A binder at this site faces a mixed chemical problem. Leucine, isoleucine and phenylalanine side chains lie among asparagines and charged residues, on helices and their adjoining loops, and any polar group that gets covered must give up water. The target is a co-chaperone DjlA N-terminal domain-containing protein from Bacteroidota, and the binder is a nanobody. All structures and binding effects here are inferred by computation, not observed.

Target sequence: MPNNRTNKTIAGYHLLMILSAVDYRIGAEEDAVIRDYIVEEFPFRVNLDKQMDIISNLRHDEWENHFQKMMDDFYDDSTEAERDSLLRFAIKLSAADNVITKEENYYLNLLFNAWKPE

Starting nanobody: EVQLVESGGGLVQPGGSLRLSCAASGFTFSSYYMSWVRQAPGKGLEWIGRISTDGSTDYNPSLKSLVTISRDNSKNTLYLQMNSLRAEDTATYYCAKNNPWIAEYYPGPVGLEYWGQGTTVTVSS

Predicted structure:
């Protein structure tokens, strides 16, 4: 219920890291870029090293359910402006140079459909 | 059921031209933005461009000089005209239906739903 929600900083990090990993690239460069975004956008200090370890231990068949939970938790803890900001950054990460994978497109569509502005 | 069927692929010489078609059924074609994407072997989906419900187009800047997207709403058909083809244009070409609210706000290969089976274009001497 609401009391067990992952905060928006952690949820946002998880969403962006899963999107980054969908194209089979979990690397220090992408982690650094995502961390810079998270720190700039969300002032709360969190242990992202622990969170990276959690994400790295997810089996691929757990990704969609985990992504859905993080999507819901971010929505419940964020403003429309924060969701729009994360969507734009997610597109920049996933669709660089106008190239995307079918799996990246799928996860982005989950975000779009869940976070559609009023 | 939404169905998209691409056709018109084949072997073409460098410098040649091809027109691809995408036959749509199972939805109100005239109400949706439509996209073309392509996939070379071992590569991701490269977005070519899209066309709005009123015929306005938006293209991948790297391909804009080579391609023209058009639609015929009376025939539920999307077209891709390709000119001055090069070996690097060898790929499977797909059409996709776009989510219209996403397509209006965001450029590029986002909001793509329902893919066709693709039609293969080979550019070779």
């Amino acid at each position: 219920m609401p009391n067990n929600r992952t905060n928006k900083t952690i949820a946002g990090y998880h969403l962006l890291m899963i999107l980054s990993a969908v194209d089979y690239r979990i690397g220090a460069e992408e982690d650094a870029v995502i961390r810079d975004y998270i720190v700039e956008e969300f002032p709360f200090r969190v242990n992202l090293d622990k969170q990276m370890d959690i994400i790295s231990n997810l089996r691929h068949d757990e990704w969609e359910n985990h992504f859905q939970k993080m999507m819901d938790d971010f929505y419940d803890d964020s403003t429309e402006a924060e969701r729009d900001s994360l969507l734009r950054f997610a597109i920049k990460l996933s669709a660089a140079d106008n190239v995307i994978t079918k799996e990246e497109n799928y996860y982005l569509n989950l975000l779009f459909n869940a976070w559609k502005p009023e | 059921e939404v169905q998209l069927v691409e056709s018109g692929g084949g072997l073409v010489q460098p410098g040649g031209s091809l027109r691809l078609s995408c036959a749509a059924s199972g939805f109100t074609f005239s109400s949706y933005y439509m996209s073309w994407v392509r996939q070379a072997p071992g590569k991701g989906l490269e977005w070519i461009g899209r066309i709005s419900t009123d015929g306005s187009t938006d293209y991948n800047p790297s391909l804009k000089s080579l391609v023209t997207i058009s639609r015929d709403n009376s025939k539920n058909t999307l077209y891709l005209q390709m000119n001055s083809l090069r070996a690097e244009d060898t790929a499977t070409y797909y059409c996709a239906k776009n989510n219209p609210w996403i397509a209006e706000y965001y450029p590029g290969p986002v909001g793509l739903e329902y893919w066709g089976q693709g039609t293969t274009v080979t550019v070779s001497s």

Numbering runs sequentially along each chain and follows no antibody scheme. Substitutions are always in the binder, and each variant is compared with the parent sequence, the best design so far.

## Variant 1

What does Y106F+V110S do in CDR3?

Result: It is predicted to be strongly deleterious and is dropped. In the parent sequence, binder Y106 hydrogen-bonds to target D84 and, like binder V110, rests against target I91 and F112. The variant cannot be placed reliably on the target, so its contacts are unknown and neither substitution can be singled out.

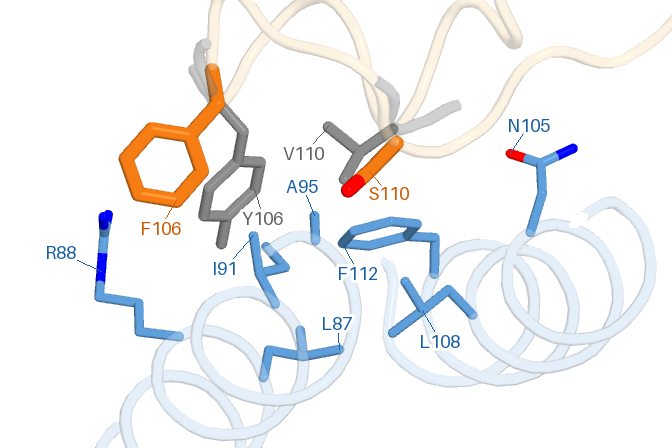
Y106F+V110S is overlaid on the parent's pose near target I91 and F112, with old side chains gray, new ones orange and target residues blue. Here and below, any dashes link polar atoms that lie close in one sampled model; the description keeps to bonds found in a majority of the models.

## Variant 2

How does F29I+L112Y, in CDR1 and CDR3, fare?

Result: The modelled interface improves, and both substitutions are carried forward. Binder Y112 keeps the leucine's backbone hydrogen bonds to target N105 and N109 and adds packing against target I100 and N105. Binder N99 gains hydrogen bonds to target N109 and N113, while binder Y106 loses target D84, R88 and F112. Binder position 29 makes no lasting contact, so the new ring is the likelier cause, though it is not tested alone.

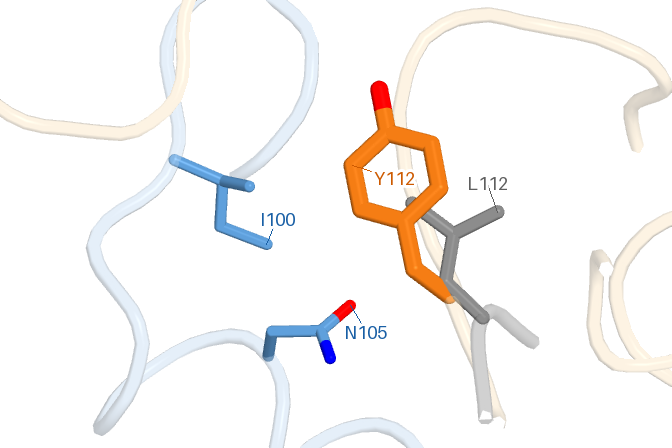
L112Y is shown beside target I100 and N105.

## Variant 3

What follows when W101I+Y106A removes two CDR3 rings?

Result: Predicted affinity is higher, and this becomes the parent sequence. Binder I101 still meets target F112 and K116, without the tryptophan's contact with P117 or its hydrogen bond to the F112 backbone. Binder A106 keeps target I91 but leaves A95. These losses do not explain the gain.

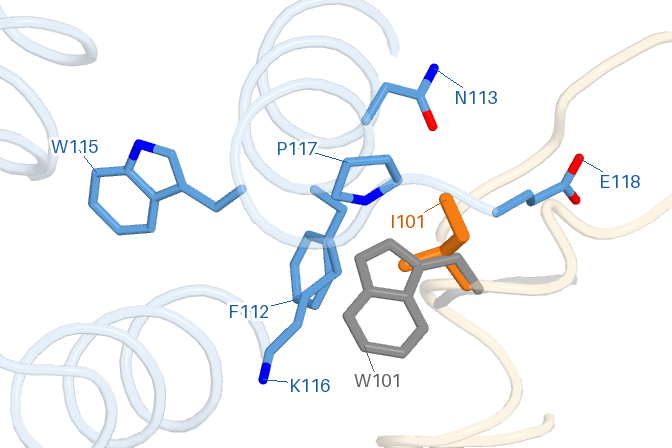
W101I is shown with target F112, K116 and P117.

## Variant 4

What happens when Y105R+Y112D puts charges into CDR3?

Result: The modelled interface deteriorates sharply, and the parent sequence stays. Binder Y105 hydrogen-bonds to target D84 and lies against L87, R88, I91 and F112. Arginine keeps only F112 of these, reaching instead to target P117 and the E118 backbone. Binder D112 retains the backbone hydrogen bonds but loses the ring's packing. Both charges probably substitute poorly for a broad nonpolar face.

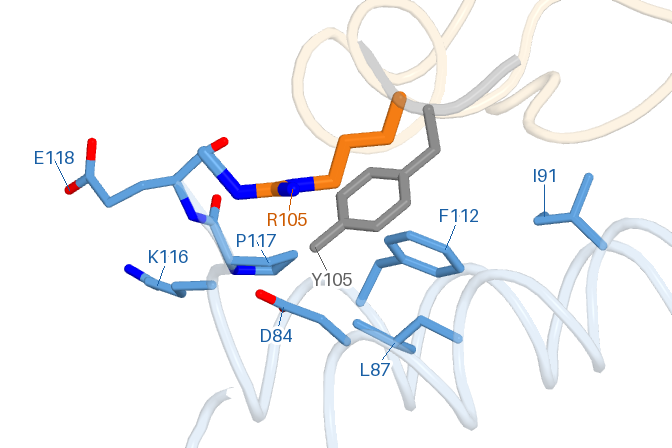
Y105R is shown among target D84, I91, F112, P117 and E118.

## Variant 5

What is the effect of A106M+Y112N?

Result: Predicted affinity is much lower, so neither is kept. Binder M106 adds target A95 to its contact with I91, but binder N112 no longer covers target I100 and N105. Its backbone hydrogen bonds survive, which suggests that they cannot make up for lost side-chain packing.

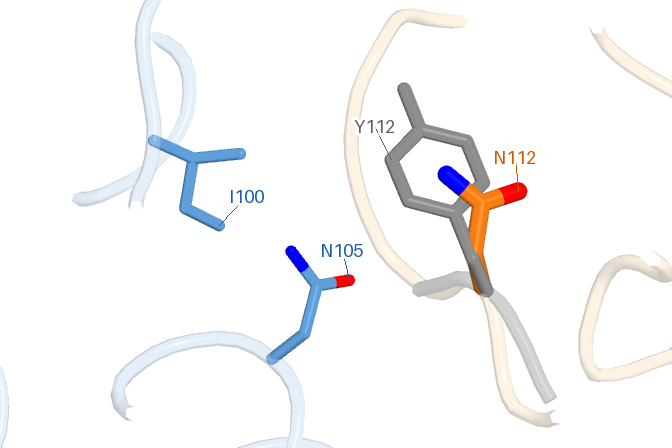
Y112N is shown next to target I100 and N105.

## Variant 6

How does CDR3 respond to G111P?

Result: The substitution is predicted to be highly deleterious and is discarded. Binder G111 makes a backbone hydrogen bond to target N105. Proline loses it and presses against target L108, N109 and F112, the same residues that binder I102 now loses. Proline has no backbone NH and restricts the chain's shape, so it plausibly both breaks the bond and displaces the isoleucine.

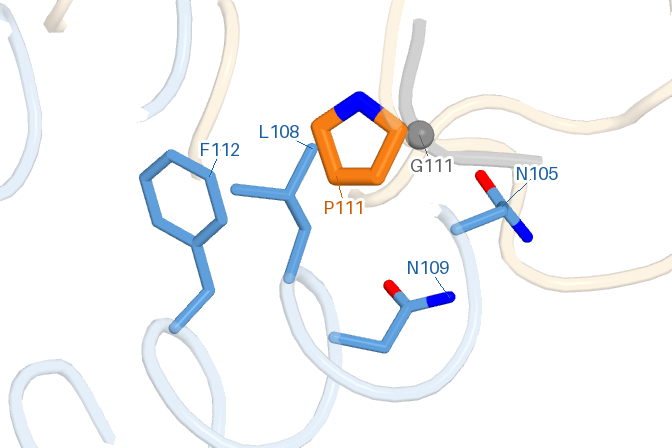
G111P is shown with target N105, L108, N109 and F112.

## Variant 7

What comes of enlarging two CDR3 residues with I102F+P109H?

Result: Predicted affinity is lower, and the parent sequence is unchanged. Binder F102 keeps target L108, N109 and F112 and adds I91. Binder P109 sits against target A95 and N98, whereas histidine only grazes N98, and binder V110 loses target S94. The loop may seat less well, but either substitution could be responsible.

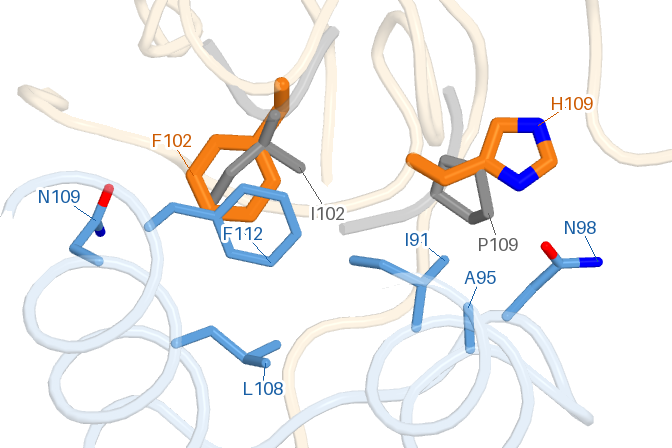
I102F+P109H is shown with target I91, A95, N98, L108 and F112.

## Variant 8

How does Y105Q+P109V compare with the parent sequence?

Result: The modelled interface deteriorates greatly, and the pair is dropped. Binder Q105 touches only target F112, giving up the tyrosine's contacts with D84, L87, R88 and I91. Binder V109 keeps target A95 but not N98. A narrow, polar glutamine probably cannot cover the helix as a ring does, although the valine may contribute.

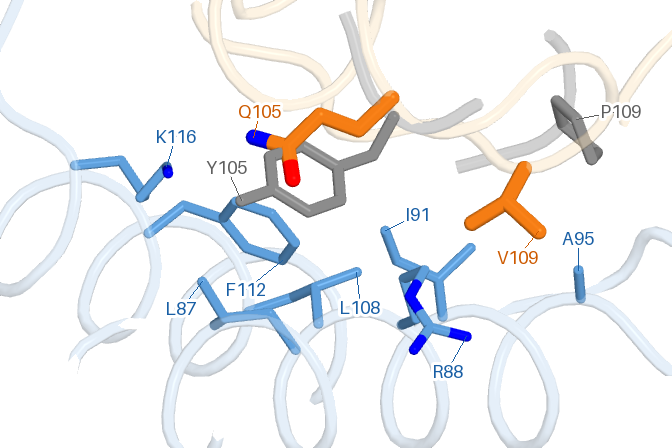
Y105Q+P109V is shown near target L87, R88, I91, A95 and F112.

## Variant 9

What does removing a hydroxyl with Y112F do?

Result: It is predicted to be neutral, and the tyrosine stays. The phenylalanine packs against target I100 and N105 and makes the same backbone hydrogen bonds. Elsewhere, binder Q39 gains a hydrogen bond to target K102, and binder Y105 loses target I91. The hydroxyl appears dispensable while the ring remains.

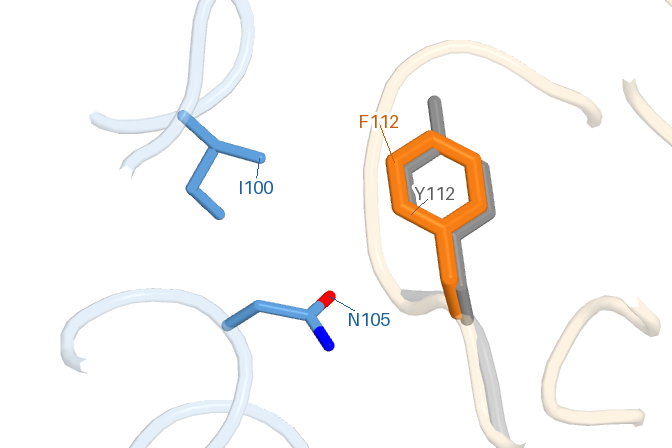
Y112F is shown beside target I100 and N105.

## Variant 10

What about a long, positive side chain there, with Y112R?

Result: Predicted affinity is far lower, and the arginine is rejected. No dependable bound arrangement emerges, so there are no new contacts to inspect. A flexible, charged side chain is plausibly a poor replacement for the ring against target I100.

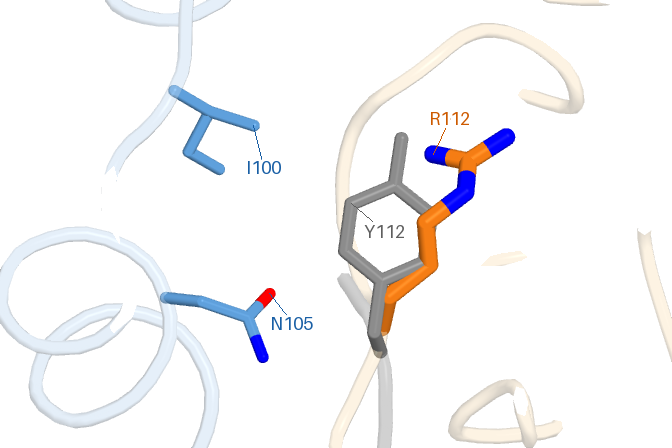
Y112R is shown with target I100 and N105.

## Variant 11

How does the added bulk of I101Y+A106V affect the design?

Result: Predicted affinity is about the same, and the parent sequence is retained. Binder Y101 adds target P117 to the isoleucine's contacts with F112 and K116. Binder V106 touches target I91, as alanine does. Both positions seem to allow some variation in size.

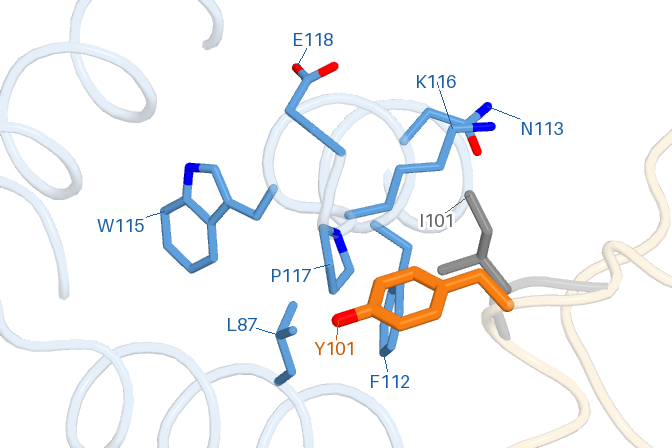
I101Y is shown near target F112, K116 and P117.

## Variant 12

What does P100H+I102V change in CDR3?

Result: The pair is predicted to be deleterious and is not kept. Binder position 100 has no persistent target contact with either residue. Binder V102, a carbon shorter than isoleucine, keeps target F112 but loses L108 and N109. Shorter reach could explain the result, as could a change in loop shape without the proline.

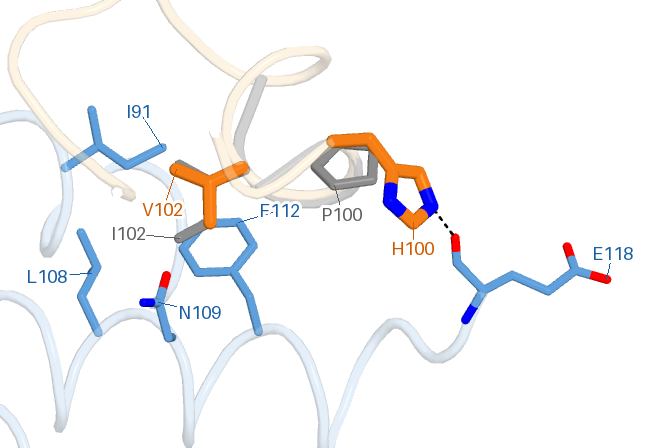
P100H+I102V is shown with target L108, N109 and F112.

## Variant 13

Where does Y105D+Y112Q lead?

Result: The modelled interface deteriorates severely, so the parent sequence stands. Binder D105 holds none of the tyrosine's contacts, perhaps because a short carboxylate suits neither the nonpolar patch nor target D84. Binder Q112 keeps only the backbone hydrogen bonds. Framework residues E46 and W47 also lose their packing against target V99 and N98.

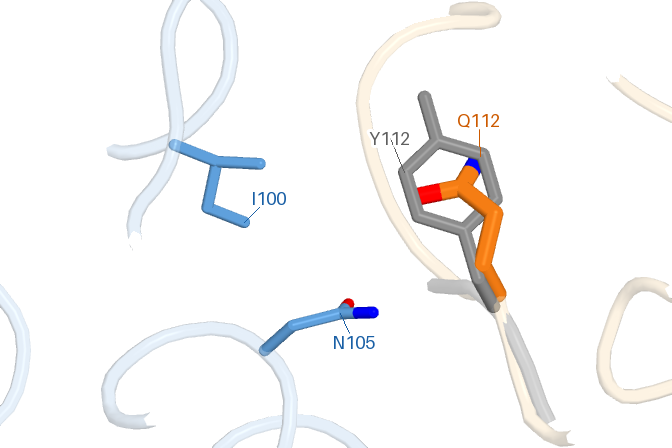
Y112Q is shown next to target I100 and N105.

## Variant 14

What happens when Y105F removes the hydroxyl from this CDR3 ring?

Result: It is predicted to be beneficial and joins the parent sequence. The hydrogen bond to target D84 disappears, but binder F105 packs against target D84 and P117 as well as L87, R88, I91 and F112. Binder A106 loses target I91. The hydroxyl's bond may not repay the cost of shedding water, or the ring may settle better without it.

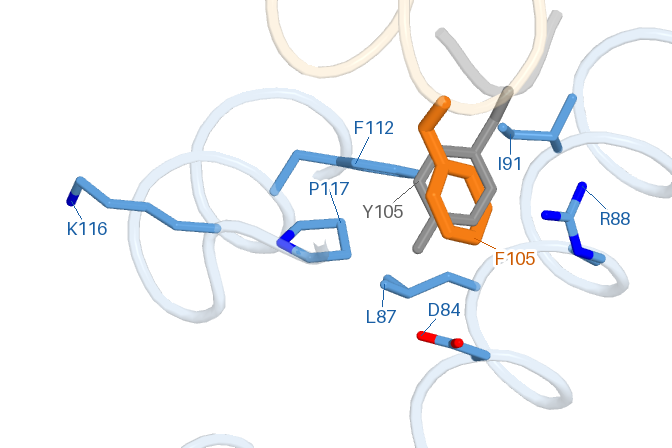
Y105F is shown among target D84, L87, R88, I91, F112 and P117.

## Variant 15

How does a negative charge fare in I101D?

Result: Predicted affinity is much lower, and the isoleucine stays. Binder D101 forms a salt bridge with target K116 but loses the isoleucine's packing against target F112 and P117. Nonpolar cover seems to be worth more here than a charge pair, which must compete with water.

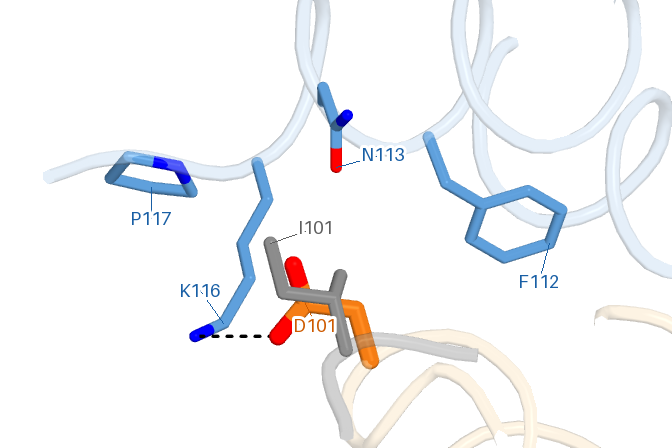
I101D is shown with target F112, K116 and P117.

## Variant 16

What is the outcome of I102Y+Y112H?

Result: The pair is predicted to be strongly deleterious and is set aside. Binder Y102 trades target L108 for I91, while binder H112 keeps target N105 but no longer reaches I100. Binder N99 also loses its hydrogen bonds to target N109 and N113. Crowding by the tyrosine and poorer cover by the smaller, more polar histidine are both plausible causes.

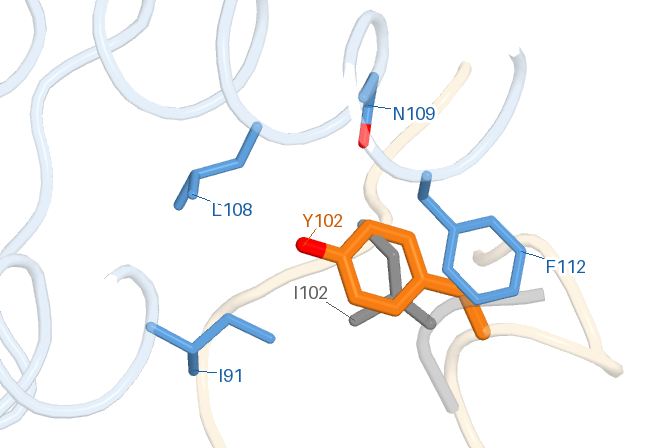
I102Y is shown near target I91, L108, N109 and F112.

## Variant 17

What does V110G+Y112I do to the interface?

Result: The modelled interface deteriorates markedly, and neither is carried forward. Binder V110 nestles among target S94, A95, I100 and L108, where glycine makes only glancing contact. Binder I112 keeps the backbone hydrogen bonds without the ring's packing. Together they probably leave the area around target I100 poorly filled, and glycine may also loosen the loop.

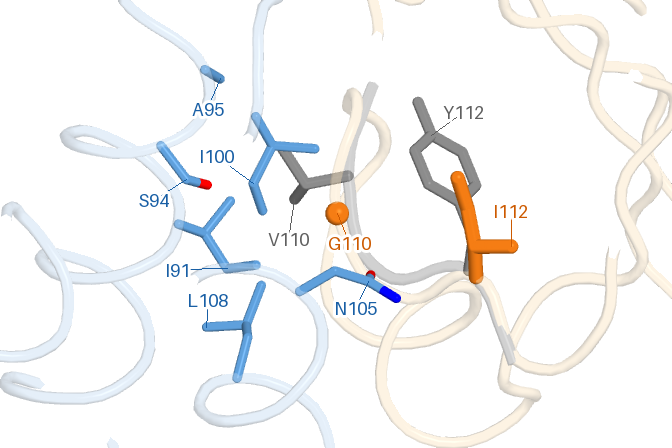
V110G+Y112I is shown with target S94, A95, I100, N105 and L108.

## Variant 18

How do the two tyrosines of I101Y+F105Y perform?

Result: Predicted affinity is lower, and the pair is dropped. Binder Y101 touches the same target residues as isoleucine. Binder Y105 regains its hydrogen bond to target D84 but loses I91 and P117. This agrees with the preference for phenylalanine isolated in variant 14, although I101Y may contribute.

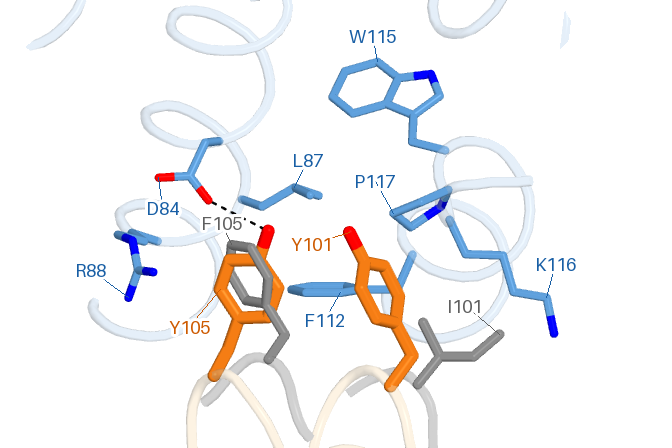
I101Y+F105Y is shown with target D84, R88, F112, K116 and P117.

## What the target wants

The best design overall is variant 14, which carries F29I+W101I+Y105F+Y106A+L112Y. Its predicted affinity is far higher than the starting nanobody's, and its interface is modelled with confidence.

Final sequence: EVQLVESGGGLVQPGGSLRLSCAASGFTISSYYMSWVRQAPGKGLEWIGRISTDGSTDYNPSLKSLVTISRDNSKNTLYLQMNSLRAEDTATYYCAKNNPIIAEFAPGPVGYEYWGQGTTVTVSS

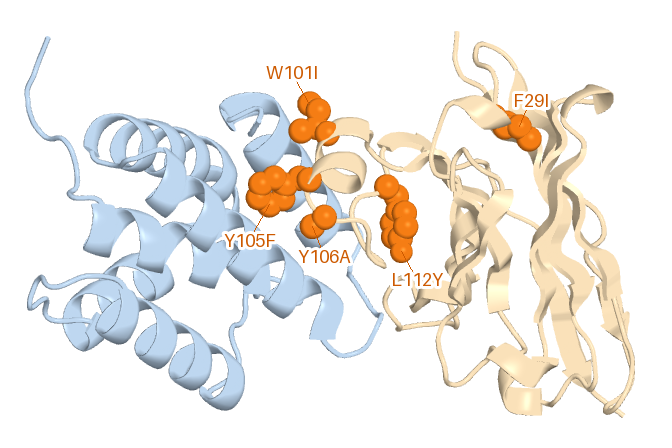
The whole final complex is shown with the target pale blue, the binder pale orange and the side chains that differ from the start as orange spheres.

The predictions favor nonpolar CDR3 side chains arranged around backbone hydrogen bonds. Binder position 105 does best with phenylalanine across target L87, R88, I91 and F112. Binder position 112 favors tyrosine or phenylalanine against target I100 and N105. Binder position 101 suits isoleucine over target F112, K116 and P117, with tyrosine apparently tolerated, and a small residue suffices at binder position 106.

The predictions also favor keeping binder G111, whose backbone bonds to target N105. The same holds for binder I102, P109 and V110, though that evidence comes only from paired substitutions. Framework L45 and W47 pair with the backbone of target I100 and N98, and binder N99 hydrogen-bonds to target N109 and N113, but no variant tests these binder positions.

The changes to avoid, by these predictions, are charged or strongly polar replacements for the binder rings at 105 and 112, aspartate at 101, proline at 111, and serine or glycine at 110. Neither the hydrogen bond to target D84 nor the salt bridge to target K116 is predicted to be worth the packing it replaces.